Interviewer: The target is an RNA polymerase sigma-70 factor from Odoribacteraceae: MSGENCIMEEVFAKIKNGDQGAFEQVFRMFYMPLCDYAVMILGDQAEAEDVVQDLFTYLWRSRQEVRVQESVKSYLFTSVRFRALNVLKHKMIERKHGASLMAFIEDLQNSGYSEEEMQRVEQIKEVLQTLPAQCRTVFTMSCLDGKKYKEIADELGISVNTVKSHVMKAYRDIRARVGGEHSPVLLFIALQG

The starting minibinder is: MSKAEKLLIKLEKQLDKVDGDDKKELAKLIDEAKKTYDKVMKEKNLSSSILQLFENAVHFVVNFFEASDDPEDIIEVVKQLVLFAKVLLKL

Modelled complex:
Amino acid sequence: MSGENCIMEEVFAKIKNGDQGAFEQVFRMFYMPLCDYAVMILGDQAEAEDVVQDLFTYLWRSRQEVRVQESVKSYLFTSVRFRALNVLKHKMIERKHGASLMAFIEDLQNSGYSEEEMQRVEQIKEVLQTLPAQCRTVFTMSCLDGKKYKEIADELGISVNTVKSHVMKAYRDIRARVGGEHSPVLLFIALQG
Amino acid sequence: MSKAEKLLIKLEKQLDKVDGDDKKELAKLIDEAKKTYDKVMKEKNLSSSILQLFENAVHFVVNFFEASDDPEDIIEVVKQLVLFAKVLLKL
């Protein structure tokens, strides 16, 4: 008799009914093993913790809709693997675009461009770092690579409507945080990286 | 004709989706972007990497125009494109 599987299925049924204690039990049991697994894929502890935390947030929020067909352990490890591989894909896309921003920054510095405009570039870059990673990636691919929404959707494995939503979210967040008085043209420049 | 010029022409065709004073303002802004870009190409010797950024920005504006239903947001984004062209003119 597989007592560990029976116990975990009972705990998962309690989670589906909103039992926070049961949720904390699963979290404590699997958090560190899942982080260790994610570190093997990502090579970074902080990113691994983010992936695992996002999974547990999803599990709690969507607990009534989650279907575990084999085992809770298998579900959790498969889900972390999928999420970690998606993070790697996004990081590779982001690294592709950094060189063009550096070339533009160097041209500005060599041209004697105003210090205020250089500060705007840094401000926009800071805002980009605060965006959700997929949102930032979609916006960068649209602006810097000039890709059509369908191409972005195909590369990232998401719908065109999701791509449009990411673009609109990124735009609104940047606008709100940079403000309307200063040159938003630097928004497009900063999206390179 | 450059890729950016082709995209700016496509952006002009999208004006048919907008009416009234918003259309007049967008038409003025798009014309200004075209004139500024023409001046950049005549007076500046910018790297292909920098010119590619402007081409991608125009492509983004075309896509944004397609995705957005709000003329105020579209006007704001086209204003950003004009300012980008003016930044290029300073380089």

All structures and outcomes here are computed predictions, untested by experiment.

Binder N63, on helix 3, hydrogen-bonds to the backbone of target K147 and rests against Y149. How should N63R rank against the start?

Designer: Far below it in predicted binding. No reliable pose emerges, perhaps because arginine is too long to replace asparagine's short link to the backbone.

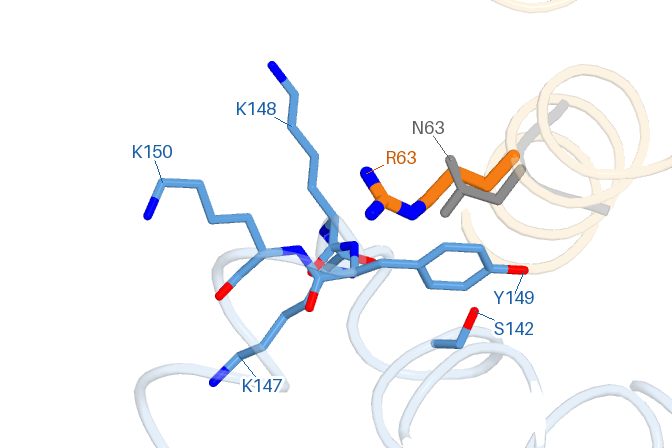
N63R overlaid on the earlier pose near target K147 and Y149, with the old side chain gray, the new orange and target residues blue. Here and below, any dashes link polar atoms that lie close in one sampled model; only those that persist from model to model count as bonds in the text.

Interviewer: Binder F60, also on helix 3, sits against target F139, C143 and F188. Would F60I disrupt binding?

Designer: Yes, predicted binding is severely disrupted, with no convincing placement. A smaller, branched side chain probably cannot cover this hydrophobic patch as the ring does.

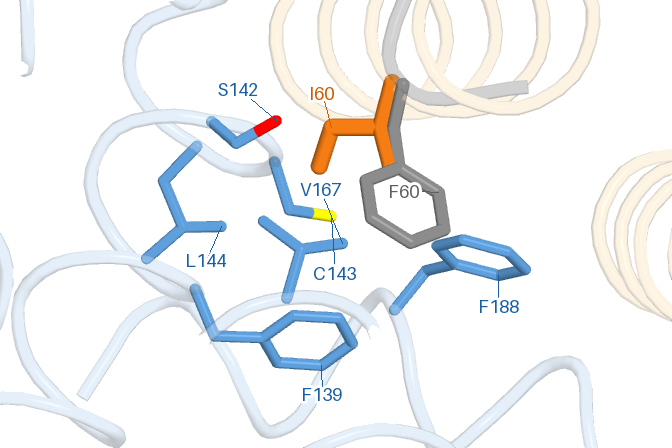
F60I overlaid on the earlier pose near target F139, C143 and F188.

Interviewer: The next mutant combines H59S and E76S. On helix 3, H59 touches target G146 and K147, hydrogen-bonding to the G146 backbone. On helix 4, E76 hydrogen-bonds to target Y171 and forms a salt bridge with R175. Is affinity gained or lost?

Designer: The predicted gain is large, making this the incumbent. Both serines keep the hydrogen bonds, and S76 lies against target Y171 and R175 without the salt bridge. Binder S49 and L53 now reach target S100 and L101, respectively. Shorter side chains may let the helices settle closer, though neither change can be credited alone.

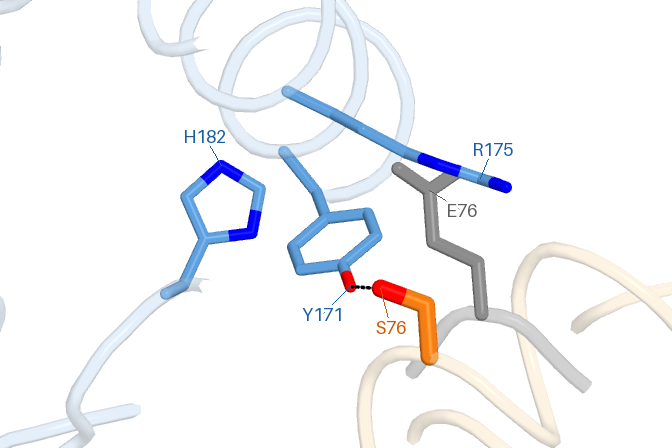
E76S with target Y171, R175 and H182.

Interviewer: Binder F60 now contacts target F139, S142, C143 and V167. Where does F60M rank?

Designer: Far below the incumbent in modelled binding, without a dependable pose. Methionine is hydrophobic but flexible, so the ring's flat, rigid shape seems to matter.

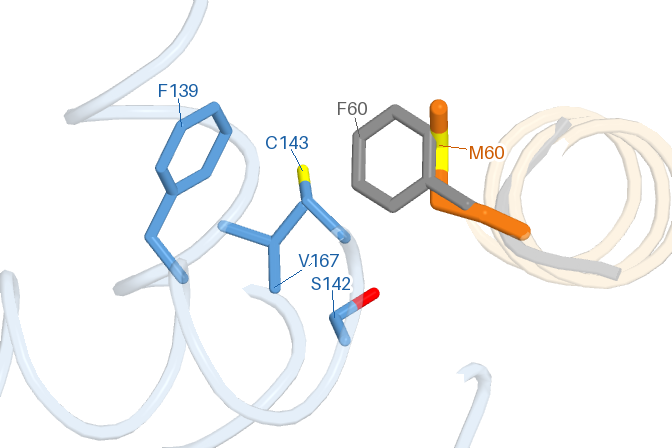
F60M with target F139, S142, C143 and V167.

Interviewer: Binder E72, on helix 4, grazes target R175, while terminal L91 meets target F104, D107 and L108. Would E72L with L91H disrupt binding?

Designer: Yes, it is predicted to weaken. H91 touches target A103 and F104 and hydrogen-bonds to D107, but the pose shifts and binder S49 loses target S100. The new bond may not repay that rearrangement, and either change could be responsible.

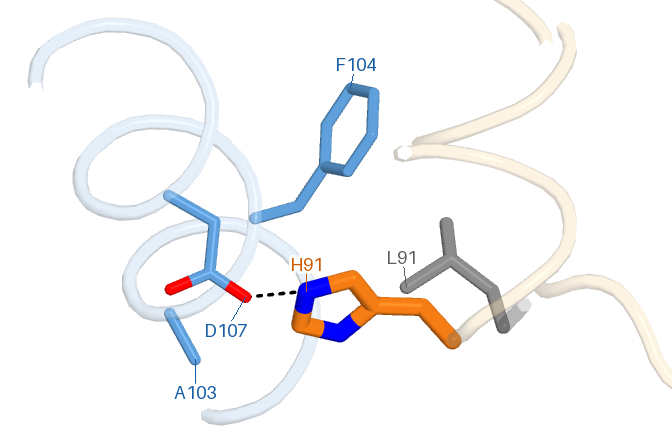
L91H with target A103, F104 and D107, the old binder overlaid on the new pose.

Interviewer: Binder V77, on helix 4, contacts target Y171 through packing and a backbone hydrogen bond. Does V77L gain or lose affinity?

Designer: It loses predicted affinity. Leucine still touches Y171, but that hydrogen bond goes, as does the one from binder S49 to target S100. Extra bulk may displace the helix, outweighing a new salt bridge from binder E72 to target R175.

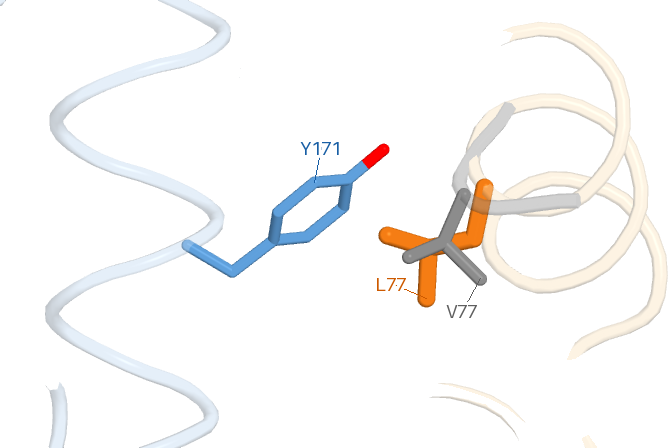
V77L with target Y171.

Interviewer: L91F replaces the leucine beside target F104, D107 and L108. How does it rank?

Designer: About level in predicted binding, so the incumbent stays. Phenylalanine retains the F104 and D107 contacts, suggesting either hydrophobic side chain serves.

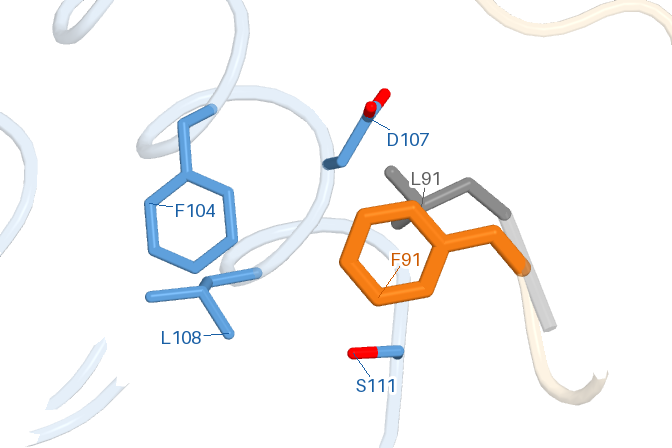
L91F with target F104, D107 and L108.

Interviewer: Binder A57, on helix 3, touches target F188. Would A57F disrupt binding?

Designer: No, predicted binding improves greatly, and this becomes the incumbent. The ring reaches target C143 and P184 as well as F188, probably filling hydrophobic space that alanine leaves empty. Binder N63 and F64 gain backbone hydrogen bonds to target Y149, although binder S59 loses its bond to target G146.

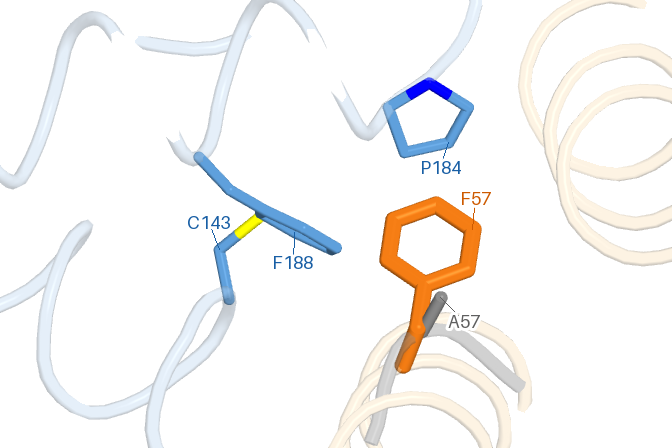
A57F with target C143, P184 and F188.

Interviewer: Binder L83, on helix 4, lies against target E181 and H182, and L91 against target F104 and D107. What happens to affinity with L83N and L91Q?

Designer: It is expected to fall. N83 only brushes target H182, and Q91 scarcely reaches target D107. The amides seem to give up useful leucine packing, though their separate effects are unknown.

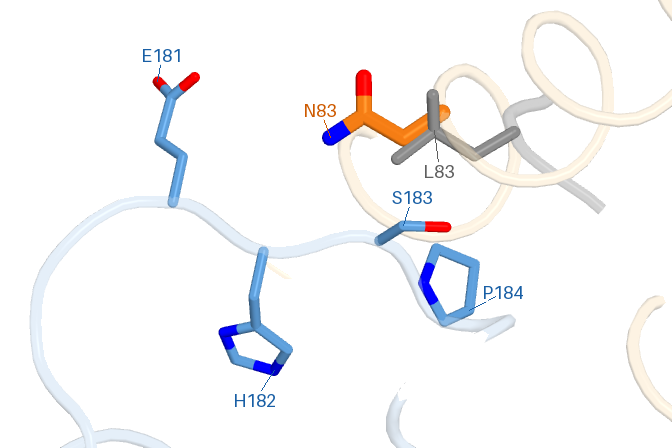
L83N with target E181 and H182.

Interviewer: Binder S59 rests on target G146. Where does S59A stand against the incumbent?

Designer: Roughly level in computed binding, so serine stays. Alanine also touches G146, suggesting the hydroxyl is dispensable here.

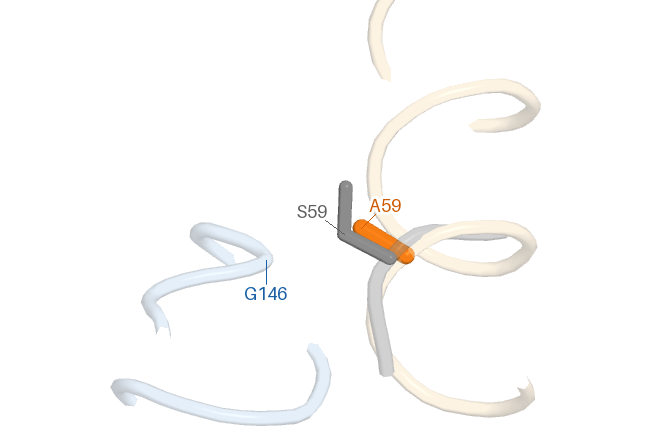
S59A with target G146.

Interviewer: Now S59A, beside target G146, comes with K10E, at a helix 1 position lacking steady target contact. Would the pair disrupt binding?

Designer: No, modelled binding looks undisturbed, and neither is kept. A59 still meets target G146 and E10 makes no lasting contact, which may explain why reversing its charge is tolerated.

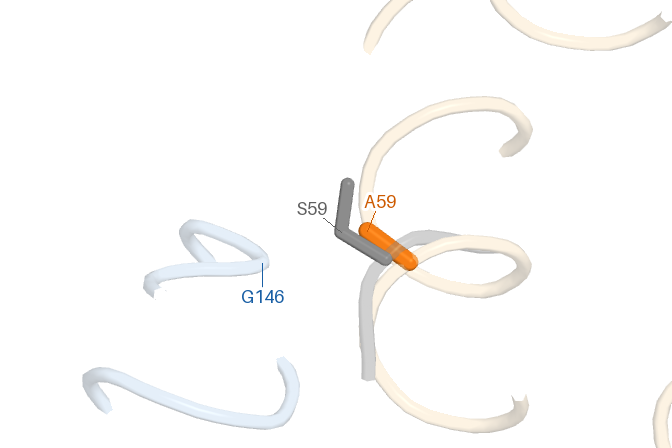
S59A in the double mutant, with target G146.

Interviewer: Binder F60 nestles among target F139, S142, C143, V167 and Y171. Does F60L gain or lose affinity?

Designer: It loses heavily in the prediction, leaving no trustworthy pose. As with isoleucine and methionine, hydrophobicity alone apparently cannot replace the aromatic ring.

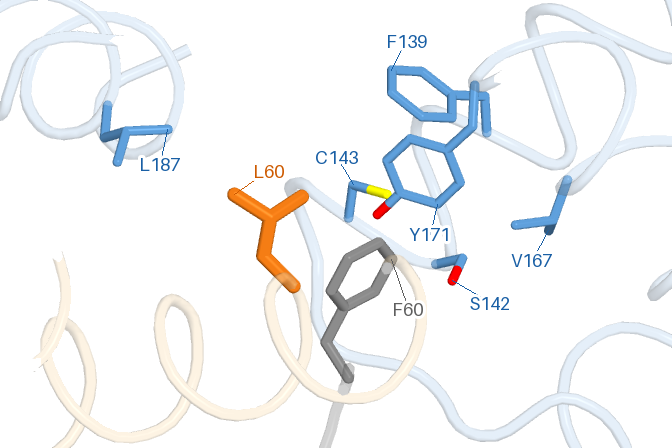
F60L with target F139, S142, C143, V167 and Y171.

Interviewer: Binder E66, on helix 3, hydrogen-bonds through its backbone to target K164. How does E66N rank?

Designer: Level in predicted binding, so E66 remains. Asparagine has no consistent target contact, implying that bond contributes little.

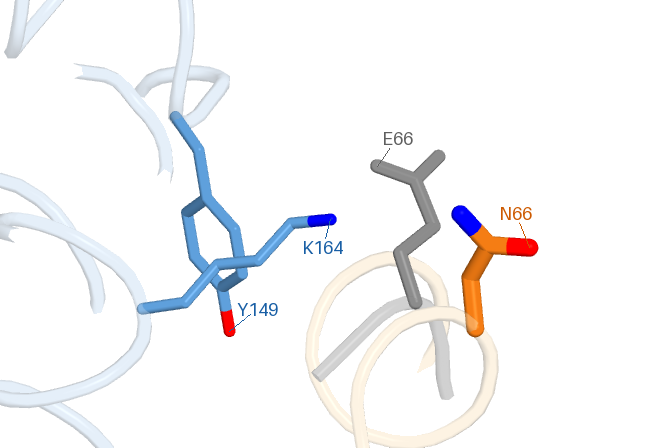
E66N with target Y149 and K164.

Interviewer: Binder L88, on helix 4, leans on target F104. Would L88V disrupt binding?

Designer: No, predicted binding is about the same, and the incumbent stands. Valine only skims F104, so a smaller hydrophobic residue seems sufficient.

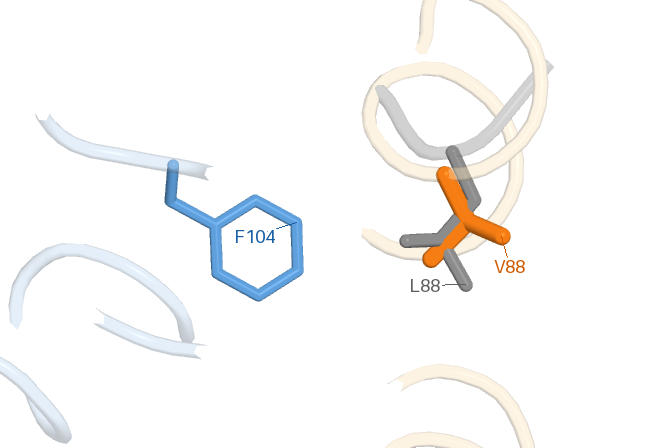
L88V with target F104.

Interviewer: Binder E72 touches target R175 and binder V77 touches target Y171, each also hydrogen-bonding through its backbone. Does E72A with V77F gain or lose affinity?

Designer: It loses modelled affinity. A72 keeps only its backbone bond, while F77 keeps only its packing. The resemblance to V77L suggests bulk at 77 is unwelcome, but E72A may contribute.

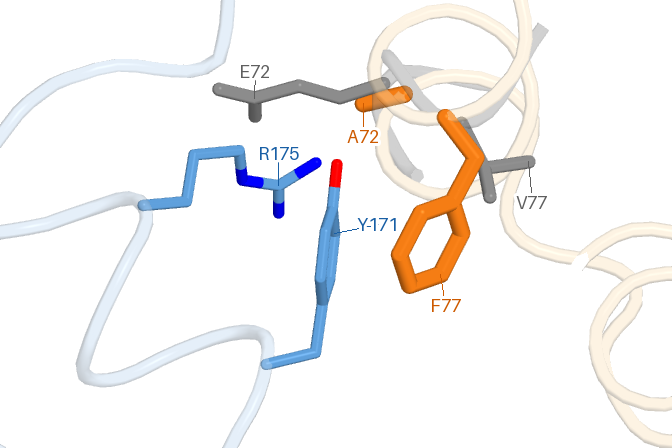
V77F and E72A with target Y171 and R175.

Interviewer: Binder N63 now hydrogen-bonds with both the target's K147 backbone and Y149. Where does N63W rank?

Designer: Far below the incumbent in predicted binding. The binder adopts a different pose, with tryptophan hydrogen-bonding to target S142 and contacting F139, C143, V167 and L187. That is largely binder F60's patch, so the big ring probably cannot fit the original arrangement.

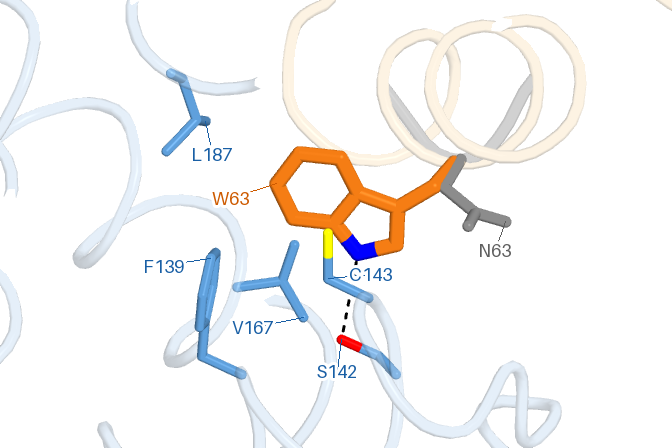
N63W with target F139, S142, C143, V167 and L187, the old binder overlaid on the new pose.

Interviewer: E66D and L88Q alter the residues contacting target K164 and F104, respectively. Would they disrupt binding together?

Designer: Yes, predicted binding drops sharply. D66 has no steady contact, and Q88 leaves F104 to graze target V185. Binder S49 also loses its bond to target S100. Since E66N and L88V are tolerated, polarity at 88 is a plausible cause, but no mutant isolates it.

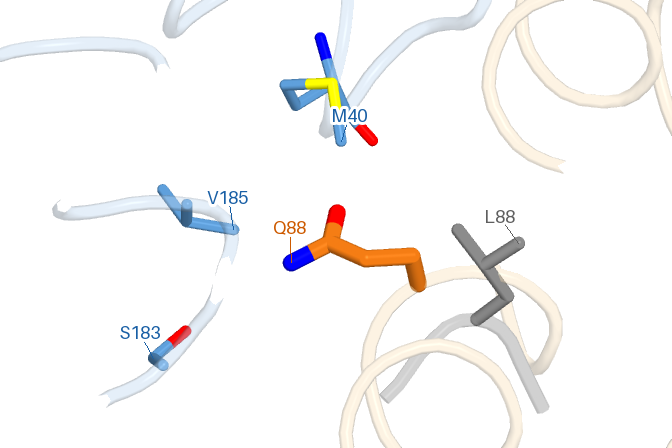
L88Q with target M40, S183 and V185, the old binder overlaid on the new pose.

Interviewer: N63Y replaces the asparagine bonded to target K147 and Y149, and E72D the glutamate against target R175. Does this pair gain or lose affinity?

Designer: The computed loss is large, with no credible pose. Tyrosine is probably too big at 63, like arginine and tryptophan, though E72D cannot be excluded.

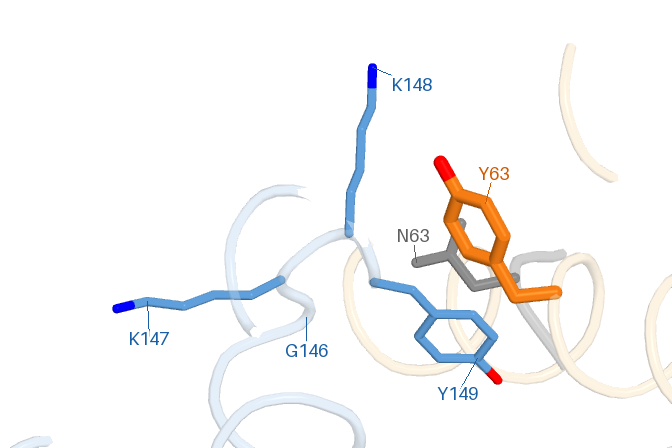
N63Y overlaid on the earlier pose near target G146, K147 and Y149.

Interviewer: Which design is best overall?

Designer: The one carrying A57F, H59S and E76S: MSKAEKLLIKLEKQLDKVDGDDKKELAKLIDEAKKTYDKVMKEKNLSSSILQLFENFVSFVVNFFEASDDPEDIISVVKQLVLFAKVLLKL

Its interface is confidently modelled, and its predicted binding is far better than the start's.

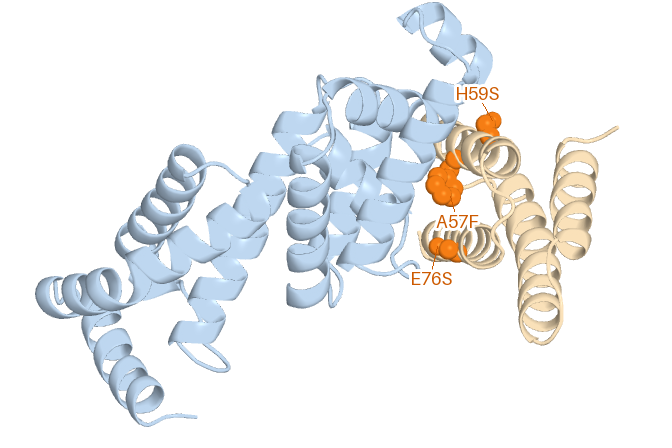
The final complex, target pale blue and binder pale orange, with the A57F, H59S and E76S side chains as orange spheres.

Interviewer: What does this target want from a binder?

Designer: The predictions favor an interface built on helices 3 and 4. Phenylalanines at binder 57 and 60 cover the hydrophobic surface around target F139, C143, V167 and F188, while a compact asparagine at binder 63 bonds to the target's K147 backbone. Small residues are favored jointly at binder 59 and 76, with serine or alanine facing target G146 and serine facing target Y171. Valine suits binder 77, and hydrophobic residues appear preferable at 83, 88 and 91.

The predictions argue against aliphatic replacements at binder 60, large side chains at 63 and extra bulk at 77. Polar residues at 83, 88 and 91 also look unfavorable, though that evidence comes only from paired changes.